# Shaping a nanobody against a nuclear transport factor 2 family protein

The target is a nuclear transport factor 2 family protein from Hymenobacter, possibly just one domain of it. The binding site spans helices and loops, offering both charged side chains and exposed backbone.

Target sequence: MHLPSVSLVLLTLVLGPAGEAQAQQATPATITQLEQQERQAVLRGDTTALKKLWAPEFVVNNPDNQIVTRPQILGFLRSGKIDYTTFERVIEKITITGDVAVAMGREIVTPEKKTTHAGKTVTRRYTDVWVRQGGAWRLTARQATNIVVQ

Starting nanobody: QVQLVESGGGLVQAGGSLKVSCAASGRTFSILVWAWFRQAPGKEREFVSGIDDDGYTNYADSVKGRFTISRDNTKNTVSLQMDSLKPEDTAVYYCAADVWGSVVRRRPSRYDYWGQGTQVTVSS

A model of the two together, with the target as the first chain:
């Protein structure tokens, strides 16, 4: 049995100074949790969770040499252009400056039939830029670049 | 836990129609994606149709135009209206539910809950 991810995110944030939340006292652990929540939501196709995690202006420099917007990425999830059997994320560096957090590392994905490189294992390097907006951290920009396709 | 129970299977002549339904009971988590799969003797379980929380539908090419999936969130049910049935549609039909993801996926491993199946037999 699974609980909706939206409830877990909000419930874990209640014990803090006014303005709640891990979002007001950002630490590497806060950003790590957000990174794993976003990874899980992509893997599951949980677009409700992604709409809360992604800023409306979210853009991605993607592995296919395109800049894609939040509506385009949501469409890719629905069509299967983004669909992984497995998705691992190894966070290697988190840098926090005020309301901006940058996470960098590598990802290993196994694409499904309609996703580029279906049948292969893809290792890529990524950068995620989180910005605190209105008391909540949102993903505003991402880069992912394929390094190994096997 | 969520329990899924299919109903409405049976024997029908080619060209006929049949409606199968699936009801969920147990814990009150919303089902985000319903899907139907089928398995004919000696074959792999295959995707038939799915419907997400927004009502967006997805059909295998072999059933597109003949089958219609719908859901009733008040009753926590999904239905599959099957028209213009062919002998090739003969199979055990399984409903499946995803309570985490909100997009239809075509592989069985994406679905957390499964019904026990209902037999649909289409005679020549």
């Amino acid at each position: 049995m699974h609980l909706p991810s939206v409830s877990l995110v909000l419930l874990t944030l209640v014990l803090g100074p006014a303005g709640e939340a891990q979002a007001q006292q950002a630490t590497p652990a806060t950003i790590t949790q957000l990174e794993q929540q976003e990874r899980q939501a992509v893997l599951r196709g949980d677009t409700t969770a992604l709409k809360k995690l992604w800023a409306p202006e979210f853009v991605v420099n993607n592995p296919d040499n395109q800049i894609v917007t939040r509506p385009q990425i949501l469409g890719f999830l629905r069509s299967g252009k983004i669909d992984y059997t497995t998705f691992e994320r190894v966070i290697e560096k988190i840098t926090i400056t005020g309301d901006v957090a940058v996470a960098m590392g590598r990802e290993i994905v196994t694409p499904e039939k309609k996703t580029t490189h279906a049948g292969k294992t893809v290792t890529r390097r990524y950068t995620d830029v989180w910005v605190r907006q209105g008391g909540a951290w949102r993903l505003t920009a991402r880069q992912a670049t394929n390094i190994v396709v096997q | 836990q969520v329990q899924l129970v299919e109903s409405g299977g049976g024997l029908v002549q080619a060209g006929g129609s049949l409606k199968v339904s699936c009801a969920a009971s147990g814990r009150t988590f919303s089902i985000l994606v319903w899907a139907w799969f089928r398995q004919a003797p000696g074959k792999e379980r295959e995707f038939v149709s799915g419907i997400d929380d927004d009502g967006y539908t997805n059909y295998a090419d072999s059933v597109k135009g003949r089958f219609t999936i719908s859901r009733d969130n008040t009753k926590n049910t999904v239905s599959l209206q099957m028209d213009s049935l062919k002998p090739e549609d003969t199979a055990v039909y399984y409903c499946a539910a995803d309570v985490w993801g909100s997009v239809v996926r075509r592989r069985p491993s994406r679905y957390d809950y499964w019904g026990q199946g209902t037999q649909v037999t289409v005679s020549s």

Every structure and binding outcome here comes from computation, with nothing measured. Residues are numbered sequentially along each chain, without an antibody numbering scheme.

At the start, the nanobody's CDR2 loop meets target R78, while CDR3 reaches from target R44 across to target D83 and E112. Each trial mutates the baseline, meaning the best nanobody so far.

## Trial 1: R106E

Problem: R106 in CDR3 has no steady contact with the target. Would R106E be a gain or a loss for binding?

Solution: A predicted gain. E106 forms salt bridges with target K113 and K114, so a negative charge probably suits this lysine pair better than a positive one. The mutation joins the baseline.

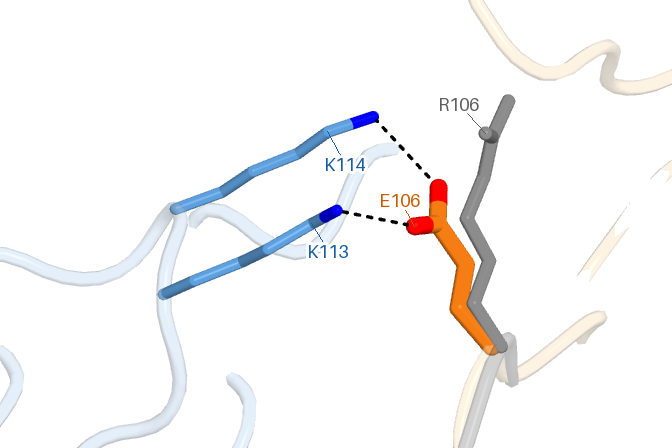
R106E near target K113 and K114, with the old side chain gray, the new one orange and target residues blue. These views use one predicted model apiece and draw its polar contacts as dashes; the text counts only contacts that most of the models share.

## Trial 2: D98G, S102T, R107D

Problem: In CDR3, D98 salt-bridges target R44, S102 hydrogen-bonds target G45 and T47, and R107 salt-bridges target D83 and E112. Do D98G, S102T and R107D improve binding?

Solution: No, predicted binding declines sharply, and the baseline stays. No reliable pose emerges. Placing aspartate beside two target acids is a plausible cause, although none of the three is tested alone.

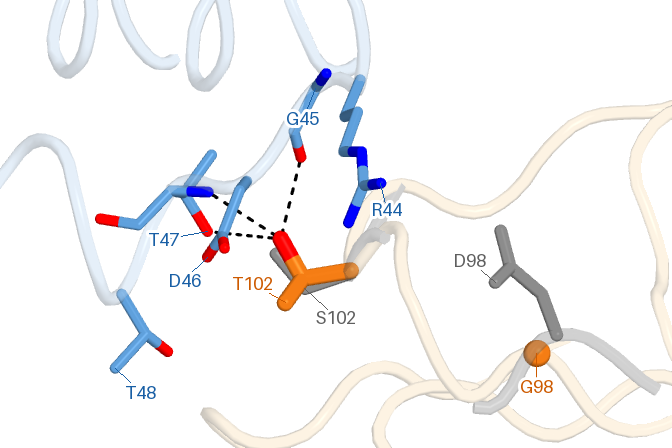
S102T and D98G beside target residues R44 through T48.

## Trial 3: F29S, W100T, S102T

Problem: F29 in CDR1 has no steady target contact, W100 in CDR3 rests against target R44, and S102 hydrogen-bonds target G45 and T47. Do F29S, W100T and S102T strengthen or weaken the complex?

Solution: They strengthen the modelled complex, and all three carry forward. T100 still touches target R44 and adds a hydrogen bond to it, T102 keeps serine's bonds, and S29 remains uninvolved. The added bond may help, but credit belongs to the set.

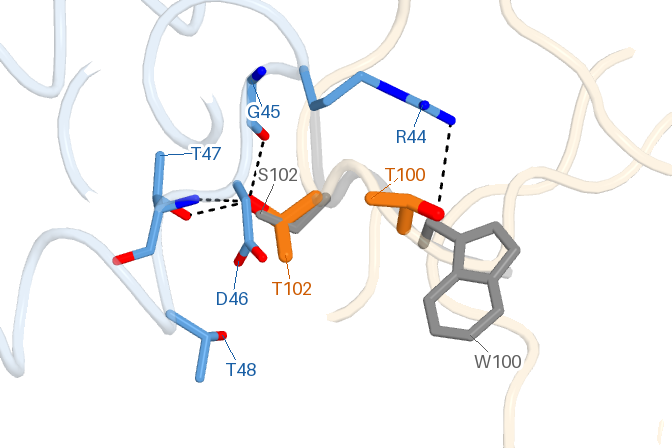
S102T and W100T beside target R44, G45 and T47.

## Trial 4: G101H

Problem: G101 in CDR3 only grazes target R44, G45 and D46. Hypothetically, would G101H make this nanobody worse at binding the target, or better?

Solution: Far worse in the prediction, so it is set aside. The nanobody cannot be placed confidently. In this baseline, the loop may need glycine's small size or flexibility.

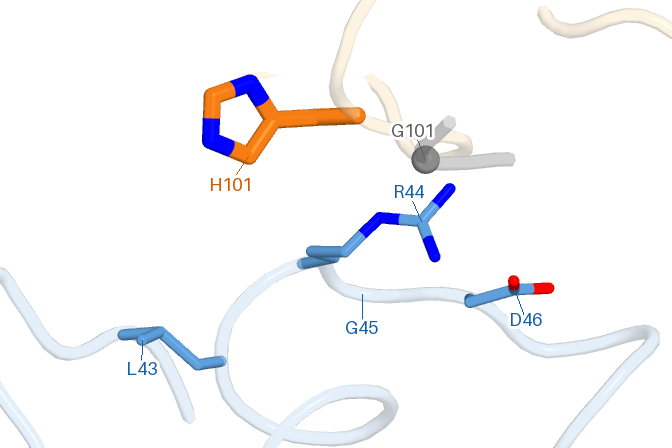
G101H beside target residues L43 through D46.

## Trial 5: L32Y, G101H, T102S

Problem: L32 in CDR1 lacks a steady target contact, G101 brushes target R44 through D46, and T102 hydrogen-bonds target G45 and T47. Are L32Y, G101H and T102S a gain or a loss?

Solution: A large predicted loss, leaving the baseline unchanged. Again there is no dependable pose. G101H already does this alone, and its companions apparently fail to compensate.

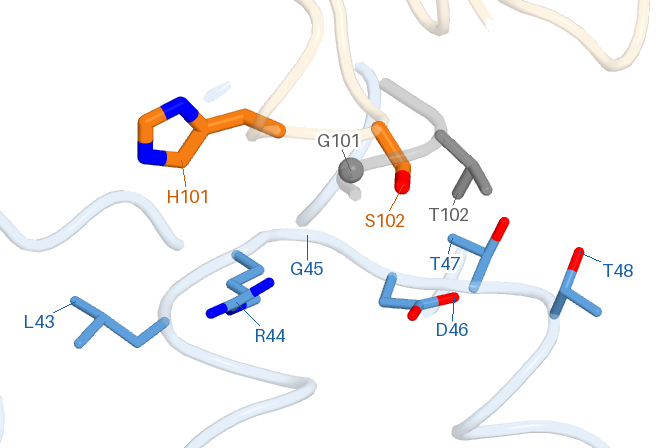
T102S and G101H beside target residues L43 through T48.

## Trial 6: D54E, E106R, R110E

Problem: D54 in CDR2 pairs with target R78. In CDR3, E106 pairs with target K114, and R110 hydrogen-bonds the backbone of target L43. Do D54E, E106R and R110E improve on the baseline?

Solution: No, expected binding falls steeply, and the set is dropped. Without a trustworthy pose, we can only infer why: E106R undoes a favorable charge reversal, and glutamate at 110 cannot donate arginine's hydrogen bond.

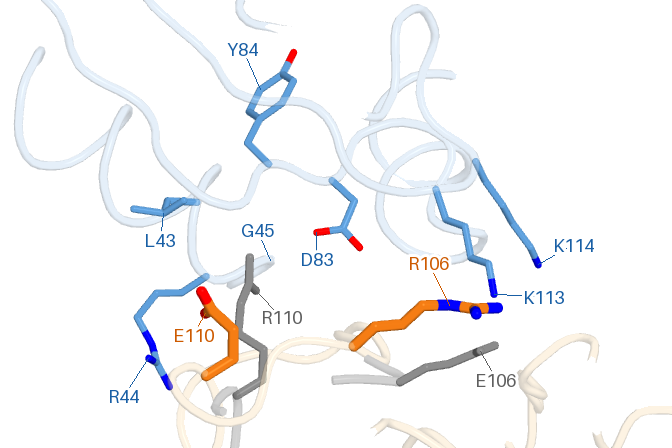
R110E and E106R with target L43, R44, D83, K113 and K114.

## Trial 7: D54E, Y56D, R110E

Problem: D54 salt-bridges target R78, its CDR2 neighbor Y56 lies against that arginine, and R110 bonds to the backbone of target L43. Do D54E, Y56D and R110E strengthen or weaken the complex?

Solution: They greatly weaken the predicted complex, and the baseline holds. The pose is unresolved. Losing the aromatic ring or the backbone bond could each contribute.

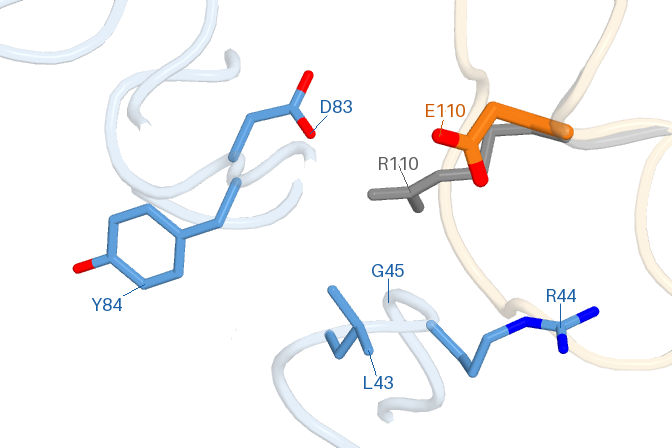
R110E, with the variant laid onto the baseline's pose, near target L43, R44 and D83.

## Trial 8: D52Y

Problem: D52 in CDR2 forms a salt bridge with target R78. Would D52Y leave this nanobody worse at binding the target, or better?

Solution: Much worse, as computed, so D52 stays. No convincing pose is found. Tyrosine removes a charge and adds bulk, and either might disturb the fit around target R78.

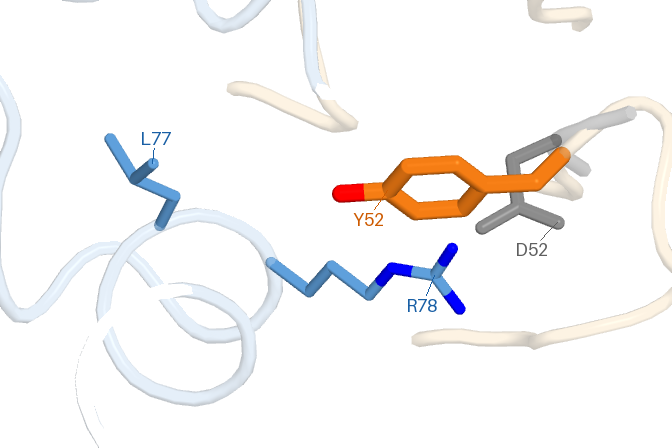
D52Y beside target L77 and R78.

## Trial 9: R105N

Problem: R105 in CDR3 hydrogen-bonds the backbone of target L77 and I82, and lies against target D83 in a salt bridge. Is R105N a gain or a loss?

Solution: A large predicted loss, so R105 remains. The variant has no reliable placement. Asparagine is neutral and probably too short to span those three partners.

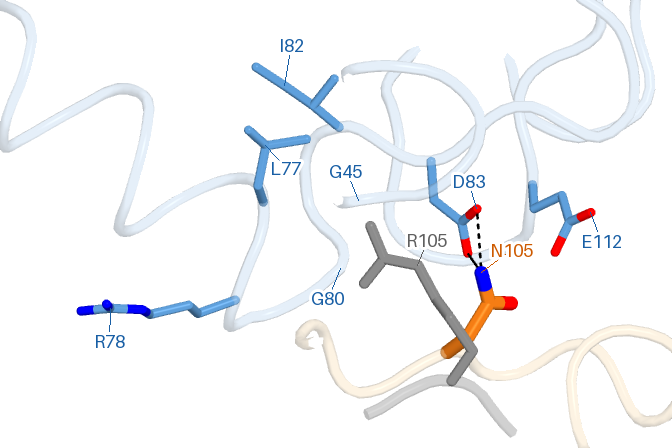
R105N among target L77, I82 and D83.

## Trial 10: D54E, D98T, G101H

Problem: D54 pairs with target R78, D98 now only brushes target R44, and G101 skims target R44 through D46. Do D54E, D98T and G101H improve binding?

Solution: Yes, predicted binding improves greatly, and all three enter the baseline. E54 bridges both target K51 and R78, probably through its longer reach. H101 settles against target T48, while T98 has no steady target contact.

Elsewhere, binder N58 and T102 gain hydrogen bonds to the backbone of target R78 and R44, respectively. Binder D52 loses its salt bridge, and T100 lets go of target R44. This rearrangement may explain why histidine now fits, but no single mutation can claim the gain.

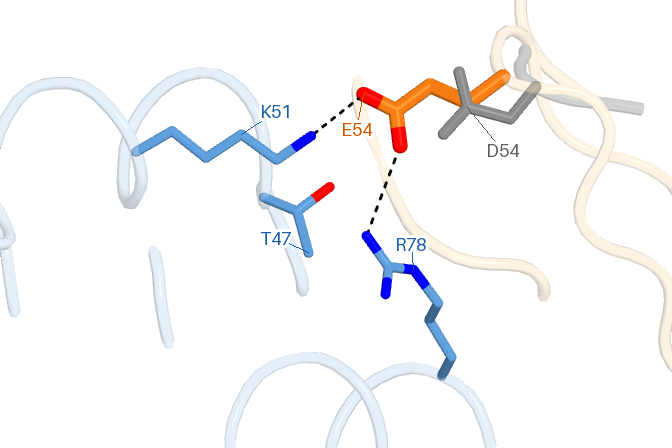
D54E with target T47, K51 and R78.

## Trial 11: T102L, V103Q, R107N

Problem: T102 bonds to the backbone of target R44. V103, also in CDR3, shares a backbone hydrogen bond with target G45 and nestles against target G45, L77 and R78. R107 pairs with target D83 and E112. Do T102L, V103Q and R107N strengthen or weaken the complex?

Solution: They weaken it greatly in the model and are discarded. L102 contacts target R44 and D46, Q103 keeps valine's neighbors, and N107 only hydrogen-bonds target E112. Binder R110 gains a salt bridge to target D83, but the lost bridges from R107, and from E54 to target K51, may outweigh it.

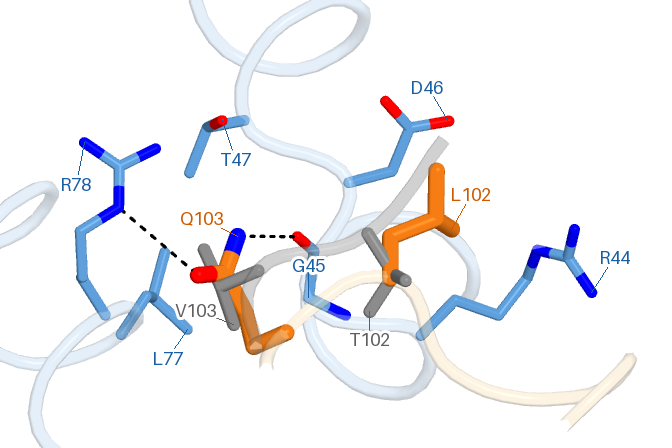
V103Q and T102L with target R44, G45, D46, L77 and R78.

## Trial 12: Y56D, V103I, R110L

Problem: Y56 leans on target R78, V103 sits against target G45, L77 and R78, and R110 now bonds to the backbone of target R44. With Y56D, V103I and R110L, would this be a worse binder or a better one?

Solution: Far worse by prediction, so the baseline stands. No clear pose survives. The missing ring, crowding by isoleucine and leucine's lack of a side-chain hydrogen-bond donor are all possible causes.

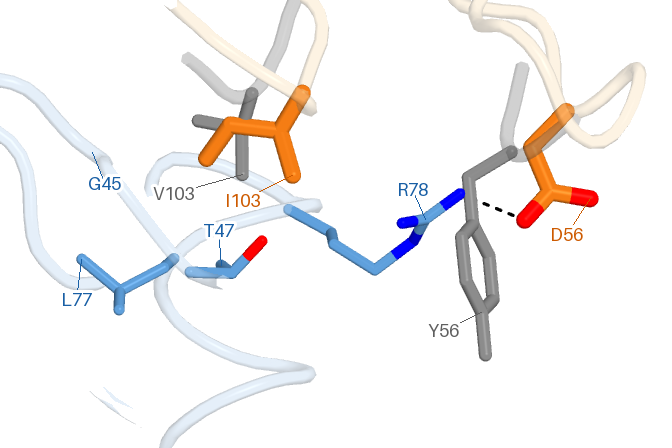
V103I and Y56D with target G45, T47, L77 and R78.

## Trial 13: Y56L, R105K, R110P

Problem: Y56 touches target R78, R105 holds target L77, I82 and D83, and R110 bonds to the backbone of target R44. Are Y56L, R105K and R110P a gain or a loss?

Solution: A large computed loss, and none is kept. The pose is too uncertain to read. Lysine keeps the charge but lacks arginine's spread of hydrogen-bond donors, and proline may distort CDR3.

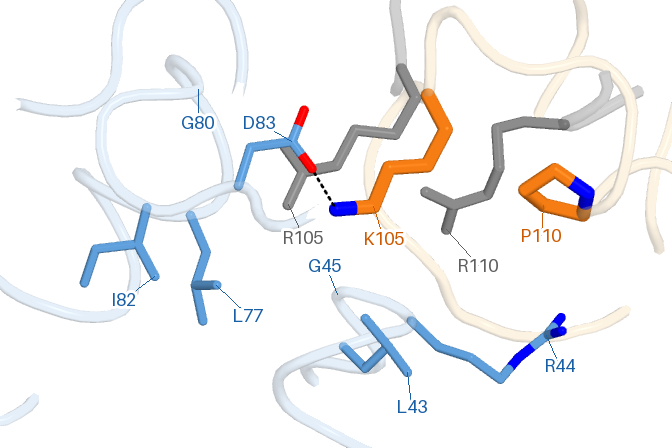
R105K and R110P with target R44, L77, I82 and D83.

## Trial 14: Y56M

Problem: Y56 rests against target R78. Does Y56M improve binding over the baseline?

Solution: No, predicted binding declines sharply, so tyrosine stays. M56 still touches target R78, and binder D52 regains its salt bridge there. However, binder N58, T102 and R110 lose their bonds to the backbone of target R78 or R44, with T102 shifting to target G45. A flat aromatic ring may position the arginine better than a flexible chain does.

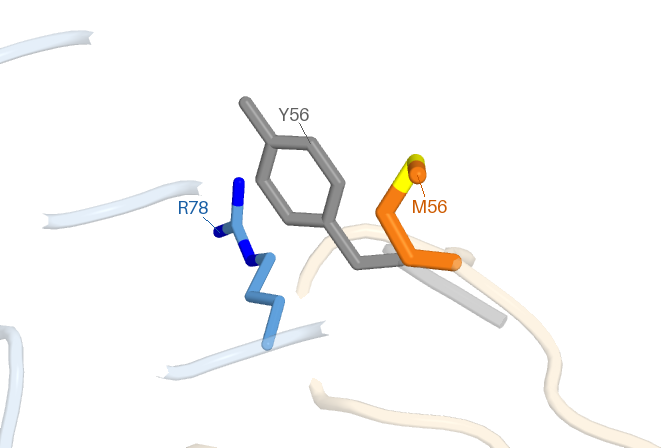
Y56M beside target R78.

## Trial 15: E54S

Problem: E54 salt-bridges target K51 and R78. Does E54S strengthen or weaken the complex?

Solution: It greatly weakens the modelled complex, so E54 is retained. S54 scarcely reaches target R78, and CDR3 contacts shift. Binder D52 pairs with that arginine again, but apparently cannot replace an acid that reaches two positive charges.

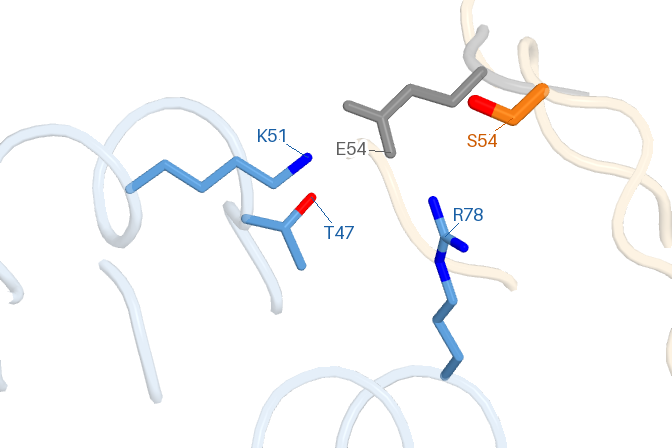
E54S with target T47, K51 and R78.

## Trial 16: R105K, R107K, R110Y

Problem: R105 engages target L77, I82 and D83, R107 pairs with target D83 and E112, and R110 bonds to the backbone of target R44. Hypothetically, would R105K, R107K and R110Y make this nanobody worse at holding the target, or better?

Solution: Much worse in the prediction, and the baseline is unchanged. No credible pose appears. Positive charge alone may be insufficient at 105 and 107, though tyrosine at 110 could also be responsible.

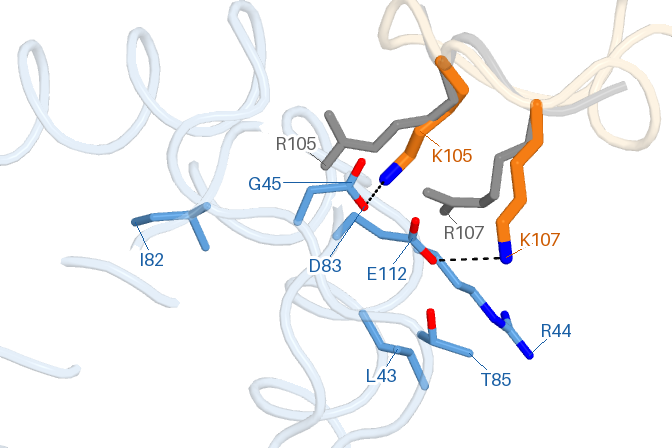
R105K and R107K with target I82, D83 and E112.

## What this target wants

The best design comes from trial 10 and is predicted to bind far better than the start. It carries F29S, D54E, D98T, W100T, G101H, S102T and R106E.

Final nanobody: QVQLVESGGGLVQAGGSLKVSCAASGRTSSILVWAWFRQAPGKEREFVSGIDDEGYTNYADSVKGRFTISRDNTKNTVSLQMDSLKPEDTAVYYCAATVTHTVVRERPSRYDYWGQGTQVTVSS

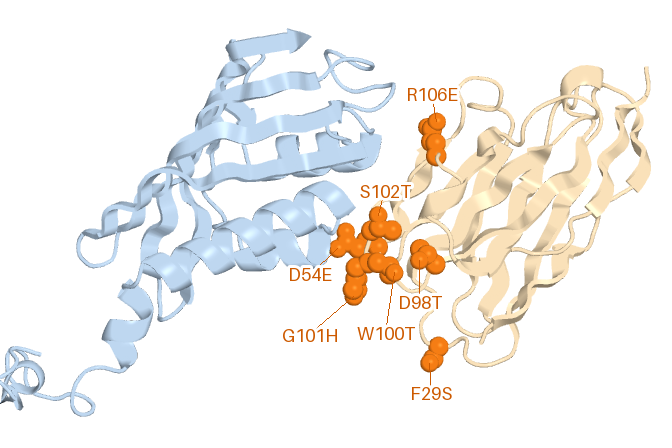
The final complex, with the target pale blue, the binder pale orange and side chains that differ from the start as orange spheres.

In CDR2, the predictions favor glutamate at 54 to reach target K51 and R78, and tyrosine at 56 against that arginine. In CDR3, they favor arginine at 105 for target D83 and the nearby backbone, and glutamate at 106 facing target K114. Single mutations support each choice.

Evidence from combined mutations is less direct, but favors keeping binder T102, V103 and R110 along the target backbone at R44 and G45, and binder R107 beside target D83 and E112.

The predictions discourage bulky tyrosine at binder position 52, methionine at 56, short neutral side chains at 54 or 105, and positive charge at 106. Histidine at 101 depends on context: it is disfavored alone, yet belongs to the best design alongside D54E and D98T.